Interviewer: One leucine stands out at this site, lying between a polar loop and an arginine and touched by three binder residues. It belongs to a helix-turn-helix protein from Actinomycetes, possibly one domain of it.

The target is: MARPARPHPRDLTQSWPDTPSTSAVGEVARLFSLNLRAAIGERSLRAAATACELSHVTLASILDGRAWPDLETIAKLEHGLQTRLWPTA

The starting binder, a nanobody, is: QVKLQESGGGLVQPGGSLRLSCASSVPVSSLFYVGWYRQAPGKQRELVAGINSLGSTSYADSVKGRFTISRDDAKNTVFLQMNSLTTEDTAVYYCNADYIGGEDTGEYWGQGTQVTVSS

Here is the predicted structure of the unmutated complex.
Amino acid sequence: MARPARPHPRDLTQSWPDTPSTSAVGEVARLFSLNLRAAIGERSLRAAATACELSHVTLASILDGRAWPDLETIAKLEHGLQTRLWPTA
Amino acid sequence: QVKLQESGGGLVQPGGSLRLSCASSVPVSSLFYVGWYRQAPGKQRELVAGINSLGSTSYADSVKGRFTISRDDAKNTVFLQMNSLTTEDTAVYYCNADYIGGEDTGEYWGQGTQVTVSS
Repeated sequence: MARPARPHPRDLTQSWPDTPSTSAVGEVARLFSLNLRAAIGERSLRAAATACELSHVTLASILDGRAWPDLETIAKLEHGLQTRLWPTA
Repeated sequence: QVKLQESGGGLVQPGGSLRLSCASSVPVSSLFYVGWYRQAPGKQRELVAGINSLGSTSYADSVKGRFTISRDDAKNTVFLQMNSLTTEDTAVYYCNADYIGGEDTGEYWGQGTQVTVSS
């Protein structure tokens, strides 16, 4: 029997991204996405993706809660936007 | 698919005003970013003004204080108010949006509207 696919971050909230998750990892992803949205600021999605050396599809997927960013992607985001995105406890 | 339609361009004398409209087939509040770009003959397309989904705005230095971008969620439209126009503002103006919505995620452009500033 094949294992079910890993849920996307948005599947761990009732309404992505505004509704808090009861899942600890889901809540980290939600708060990360909110920090990311704030850090992008006034930029277009394309300008933000260029600054981070990522495709705009990758950046959009993270914002939409349809991807789990790996460590390399998080590093690119934080470096390109010159801010920490990981939520503080 | 997101569709964008510009209107409001035309011929105007220097010092005059125009208001451009960008109508969207999806709620404008759902667009991550909307930008107005312009392209004069023989020149590269340049960003003029932008507004994000949170209502924050930005402007090119050449238009600050003369142009205002705004969003009207009830009319489902993004506007560009252009005051104190000069011949240097003559261009085709394009509406551009970033949309995040699953398989429709992408960048979308309108067909453009001509603005001509001439005496």

With each chain numbered sequentially, how do they meet?

Designer: Structures and binding outcomes here are all computed, and none is measured. That leucine is L45. The binder's F32, in CDR1, rests against it and the target's R37, I40 and L63, while Y33 lies on target R43 and S44. In CDR2, N52 hydrogen-bonds to the target's G41 backbone, and S53 and L54 meet R37. In CDR3, D98 hydrogen-bonds to the L45 backbone, I100 covers target L45, A60, L63 and D64, and E107 forms a salt bridge with target R46.

Interviewer: What does the step I100L+G102R do to the binder?

Designer: It ranks far lower, with no reliable pose to inspect. Leucine moves the branch of a well-packed side chain, and arginine replaces a glycine that skims target D64 and R66. Crowding or charge repulsion might contribute.

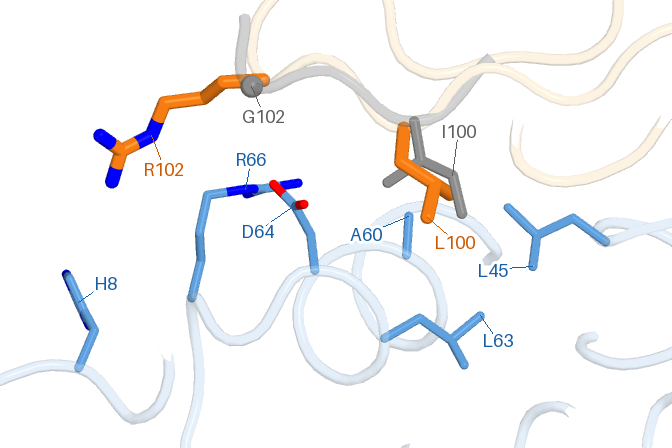
I100L+G102R near target L45, A60, L63, D64 and R66, with old side chains gray, new ones orange and target residues blue. Here and below, any dashes link polar atoms that lie close in one sampled model; a bond that most other predictions lack is treated as absent in the text.

Interviewer: And F32Y+N52S+I100L?

Designer: It comes out behind in the prediction. Of phenylalanine's four target partners, Y32 keeps only L45, perhaps because its hydroxyl suits that greasy patch poorly. S52 loses the bond to target G41, and L100 leaves L45. New hydrogen bonds from binder D98 and T105 apparently cannot compensate.

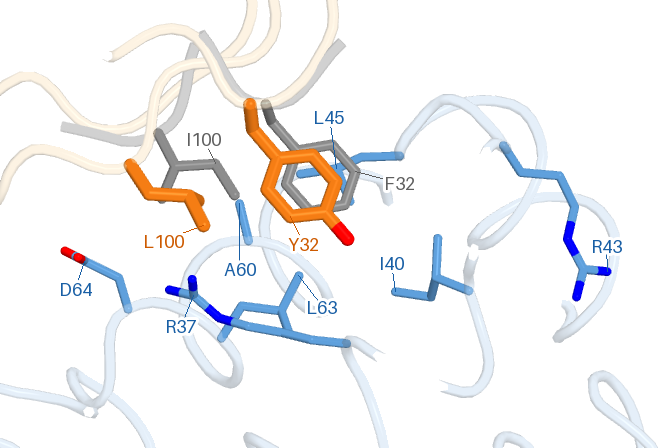
F32Y and I100L among target R37, I40, L45, A60 and L63.

Interviewer: How about L54W+T57N+E107Q?

Designer: That is a large predicted loss, and the binder's placement becomes uncertain. Tryptophan adds bulk by target R37, and glutamine removes the charge that pairs with R46. Position 57 only brushes target E42, but no single culprit can be identified.

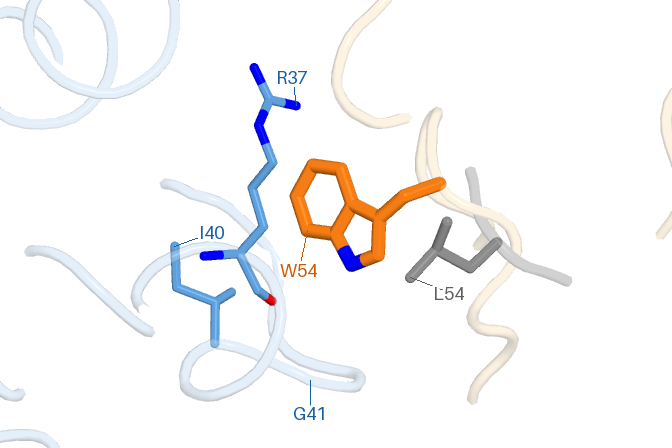
L54W beside target R37, I40 and G41.

Interviewer: What happens with Y33R+E103D?

Designer: Predicted binding is improved, and this becomes the running best. Where tyrosine only lay against the loop, R33 hydrogen-bonds to the target's E42 backbone while still touching S44. Arginine's long reach and hydrogen-bond donors suit a backbone carbonyl. Binder F32 also gains a backbone bond to R37. Position 103 has no lasting contact either way, so R33 is the likelier cause, though it is not isolated.

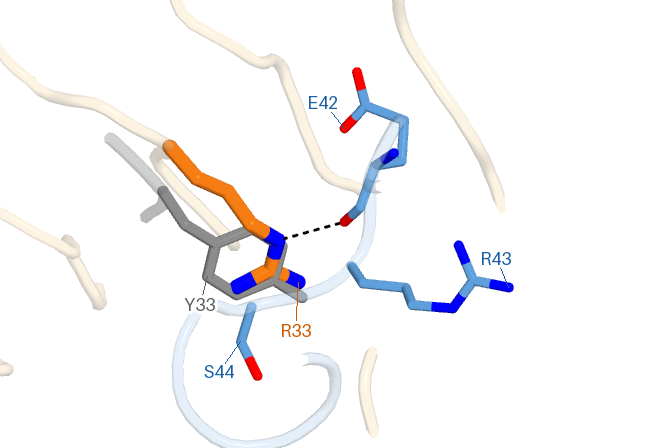
Y33R at target E42, R43 and S44.

Interviewer: From there, F32E+T57K?

Designer: It is computed to be strongly unfavorable. E32 gains a salt bridge to target R37 but gives up the ring's contacts with I40, L45 and L63, and binder S53 loses its bond to R37. K57 remains peripheral. A charge pair seems a poor trade for hydrophobic packing here.

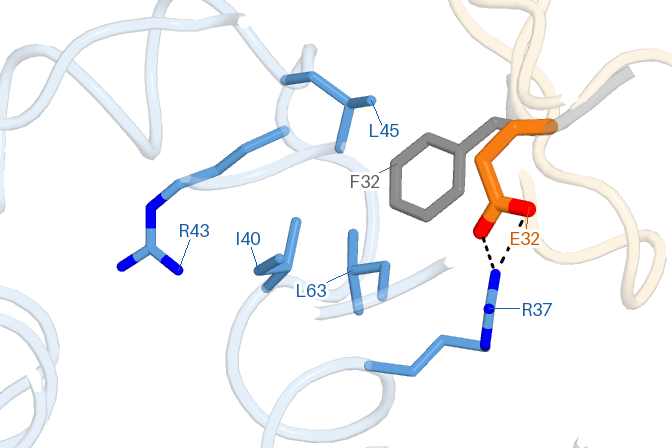
F32E with target R37, I40, L45 and L63.

Interviewer: Where does L54S+D98N+G102E land?

Designer: Far behind in the prediction, without a trustworthy pose. Serine shortens the side chain touching target R37, asparagine neutralizes the acid at the L45 backbone, and glutamate puts charge near D64. Their effects cannot be separated.

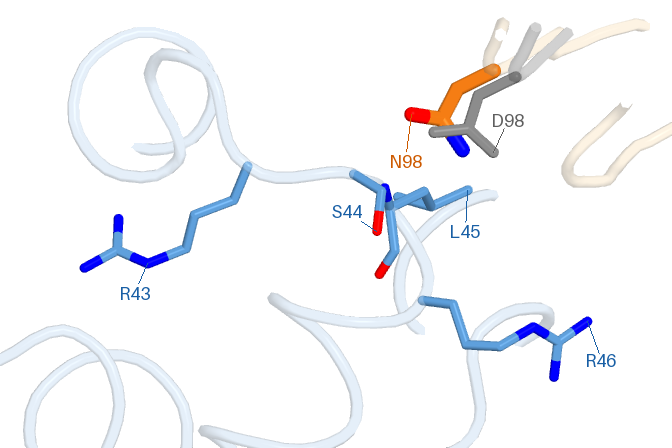
D98N near target S44, L45 and R46.

Interviewer: What of R33E+I100L+E107D?

Designer: Predicted binding is sharply reduced, and no dependable complex emerges. Glutamate cannot donate arginine's hydrogen bond and may be repelled by target E42. Aspartate may fall short of target R46, while leucine reshapes the side chain over A60 and L63.

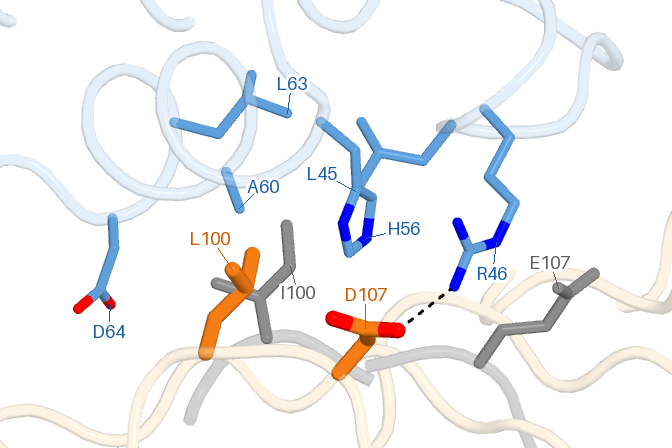
I100L and E107D near target L45, R46, A60 and L63.

Interviewer: Then S53N+S56N+D98G?

Designer: It ranks much lower, with the docking unresolved. The asparagines enlarge serines next to target R37 and E42. Glycine removes the side chain that meets target S44 and L45, plausibly costing an anchor.

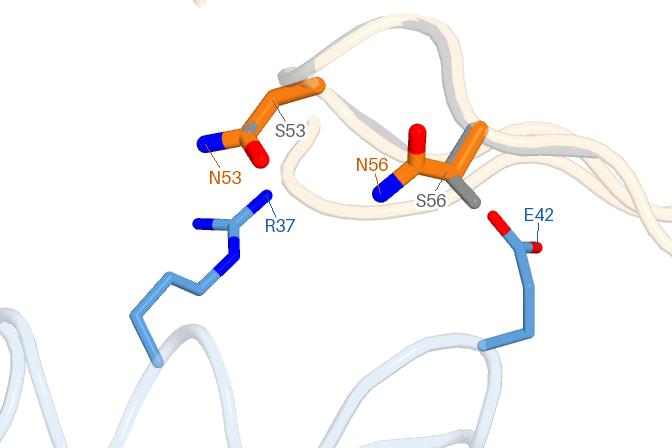
S53N and S56N near target R37 and E42, with the variant laid onto the earlier design's pose.

Interviewer: How does R33D+T57P+T105V fare?

Designer: It brings a heavy predicted loss and no credible pose. Aspartate is short and acidic where arginine reaches the target's E42 backbone. Proline could distort the binder's strand, and valine removes a hydroxyl near target A60, so the blame may be shared.

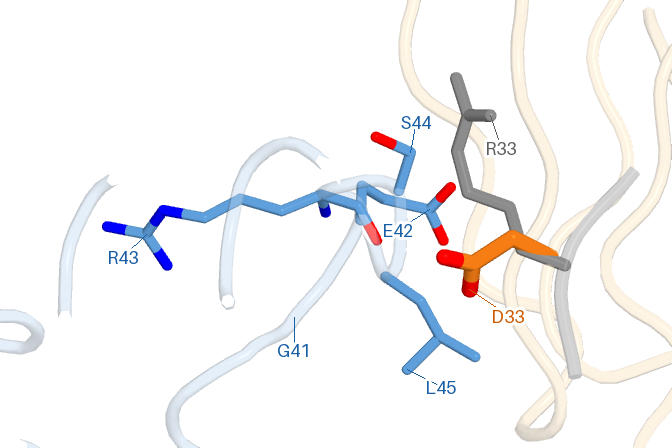
R33D by target E42, R43 and S44, with the variant superposed on the earlier design's pose.

Interviewer: What about I100V alone?

Designer: Predicted binding is essentially unchanged, so isoleucine stays. The shorter valine keeps target D64 but loses L45, A60 and L63. The contacts do not explain why that costs so little.

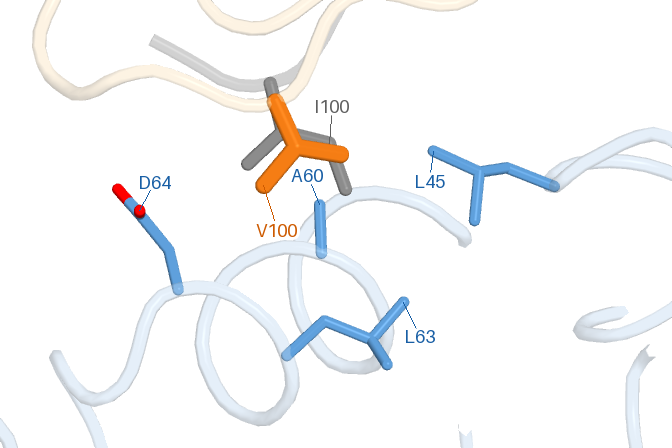
I100V facing target L45, A60, L63 and D64.

Interviewer: And I51P+G106N+E107T?

Designer: That comes out well behind in the prediction. Proline, lacking a backbone NH, loses the backbone bond to target E42. T107 drops the salt bridge to R46, which N106 merely grazes. The binder shifts, picking up contacts with target R10, L34 and D64, while its F32 leaves L45 and its R33 leaves S44.

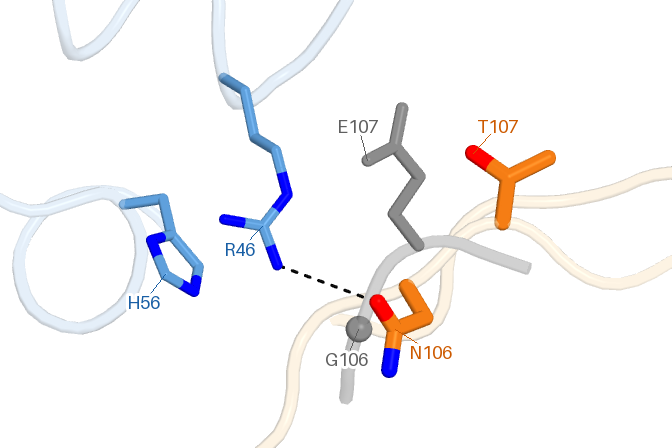
E107T and G106N near target R46 and H56.

Interviewer: What does G101Y do?

Designer: It gives a predicted gain and is carried forward. Glycine makes no stable contact, whereas tyrosine lies against target D64. The binder's I100 backbone gains a bond to target R66, and R33 now touches R43. This single change earns the credit, probably by adding contact surface and perhaps by steadying CDR3.

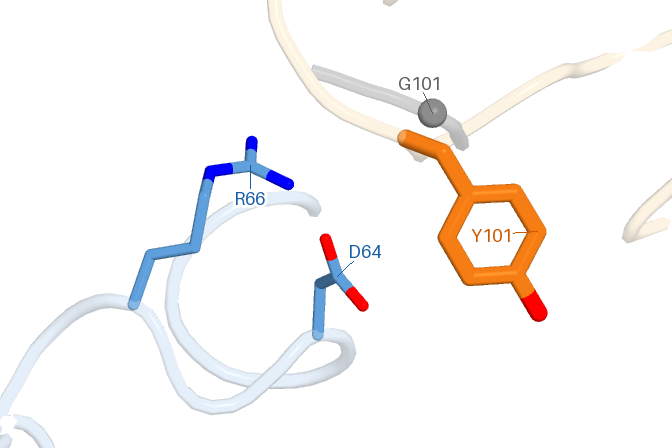
G101Y beside target D64 and R66.

Interviewer: On that design, R33E+G102I?

Designer: It is computed to be very unfavorable, and the pose is in doubt. An acid again replaces the hydrogen-bond donor facing target E42. Isoleucine may also crowd target D64 and R66 or restrict a turn that glycine allows.

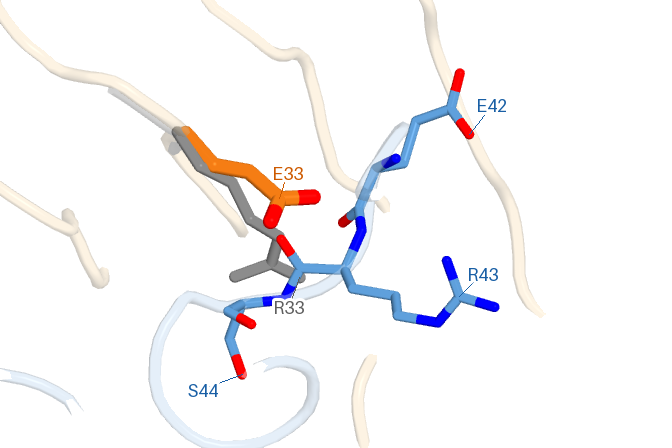
R33E near target E42, R43 and S44, with the variant overlaid on the earlier design's pose.

Interviewer: How does S53F compare?

Designer: It ranks about level and is not adopted. A hydrogen bond to target R37 gives way to a ring resting on that arginine, while binder F32 loses its R37 contacts. Gains and losses seem to cancel.

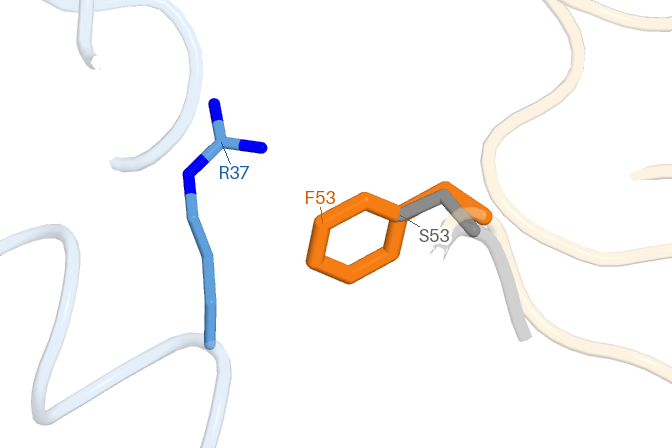
S53F against target R37.

Interviewer: And R33T+T57G+S58L?

Designer: Predicted binding is greatly reduced. T33 only skims the target from E42 to L45, losing arginine's hydrogen bond and close contacts. Position 57 still brushes E42 and position 58 still rests on it, so the shortened side chain at 33 is the leading suspect.

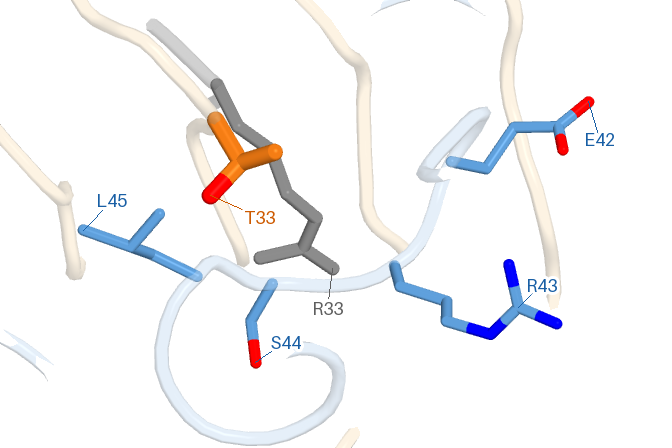
R33T along target E42, R43, S44 and L45.

Interviewer: What comes of S53F+L54S+S58N?

Designer: It comes out ahead in the prediction and becomes the running best. F53 replaces serine's bond with packing on target R37, from which binder S54 and F32 withdraw. N58 keeps the contact with target E42. Since S53F alone is neutral, the gain needs at least one of the other changes. A small residue at 54 might give the ring room, but the contacts do not settle it.

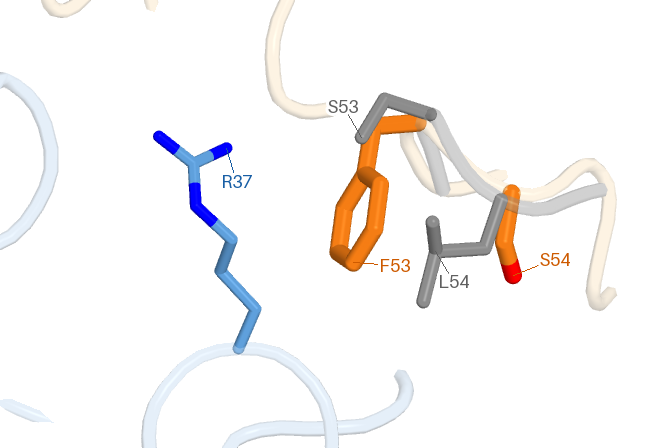
S53F and L54S next to target R37.

Interviewer: What about N58R+D98S?

Designer: It ranks far lower. R58 adds a salt bridge to target E42, and S98 retains both the backbone bond and the packing at L45. Binder S56 and T105 lose bonds to target E42 and R66, though E107 gains others. The contacts hardly explain so large a drop; losing a negative charge near the target's arginines may matter.

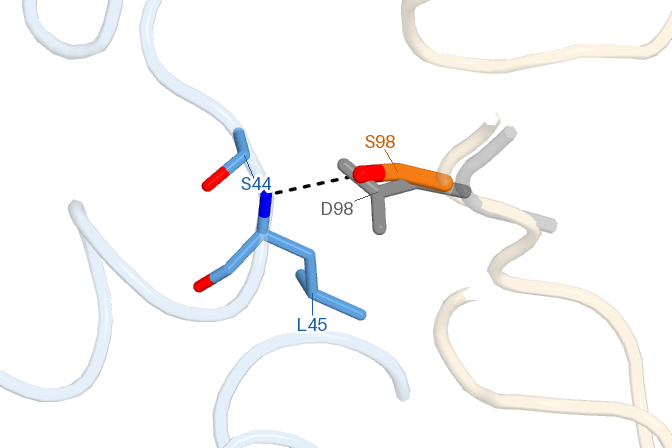
D98S at target S44 and L45.

Interviewer: And R33S+T57V+G102R?

Designer: A large predicted loss, with no convincing placement. Serine is probably too short to reach the target's E42 backbone, valine removes a hydroxyl near E42, and arginine brings bulk and positive charge toward target R66.

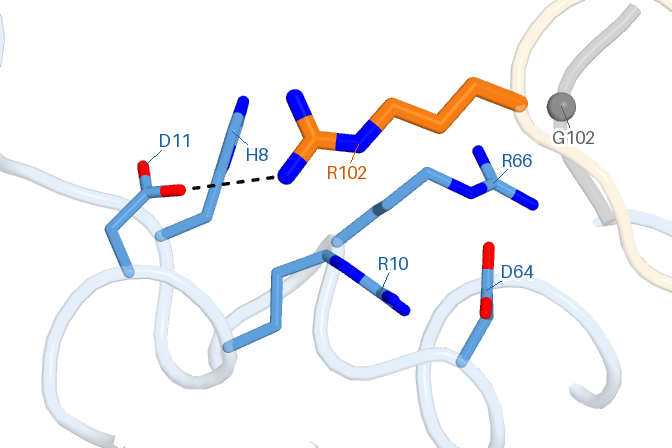
G102R near target R10, D11, D64 and R66.

Interviewer: Which design is best overall?

Designer: The one carrying Y33R+S53F+L54S+S58N+G101Y+E103D. It ranks far higher than the start, and its interface is predicted with confidence.

Its sequence is: QVKLQESGGGLVQPGGSLRLSCASSVPVSSLFRVGWYRQAPGKQRELVAGINFSGSTNYADSVKGRFTISRDDAKNTVFLQMNSLTTEDTAVYYCNADYIYGDDTGEYWGQGTQVTVSS

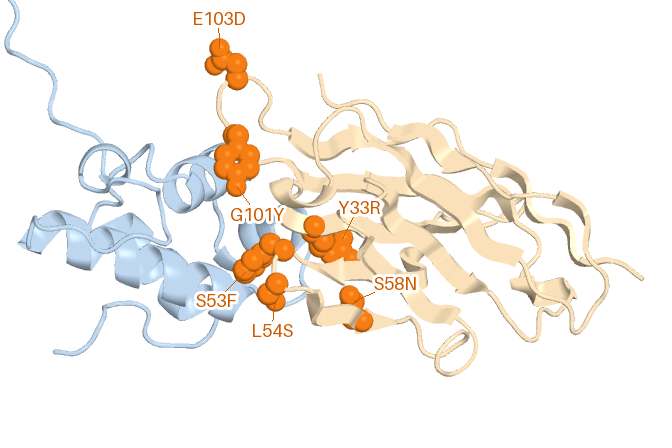
The final complex, target pale blue and binder pale orange, with side chains that differ from the start as orange spheres.

Interviewer: So what does this target want from a binder?

Designer: The predictions favor a hydrophobic center with polar anchors around it. At the center, binder position 32 suits phenylalanine against target I40, L45 and L63. Position 100 suits isoleucine over A60, L63 and D64, with valine tolerated. Tyrosine at 101 extends the contact over D64, the one gain traced to a single change.

Along the target's loop, they favor a long hydrogen-bond donor, arginine, at binder position 33, with N52 bonding to the G41 backbone and S56 and N58 meeting E42. Binder acids at 98 and 107 serve the target's L45 backbone and R46, and binder T105 bonds to R66. Against target R37, phenylalanine at 53 is favored in company with S54 and N58.

The predictions disfavor designs with acidic or short side chains at binder position 33, tyrosine or glutamate at 32, leucine at 100, substitutions for D98 or E107, or bulky replacements for G102. Those all appear alongside other changes, so each is a caution and not a proven cause. A new salt bridge is no guarantee either, since designs that add one at target R37 or E42 still rank far lower.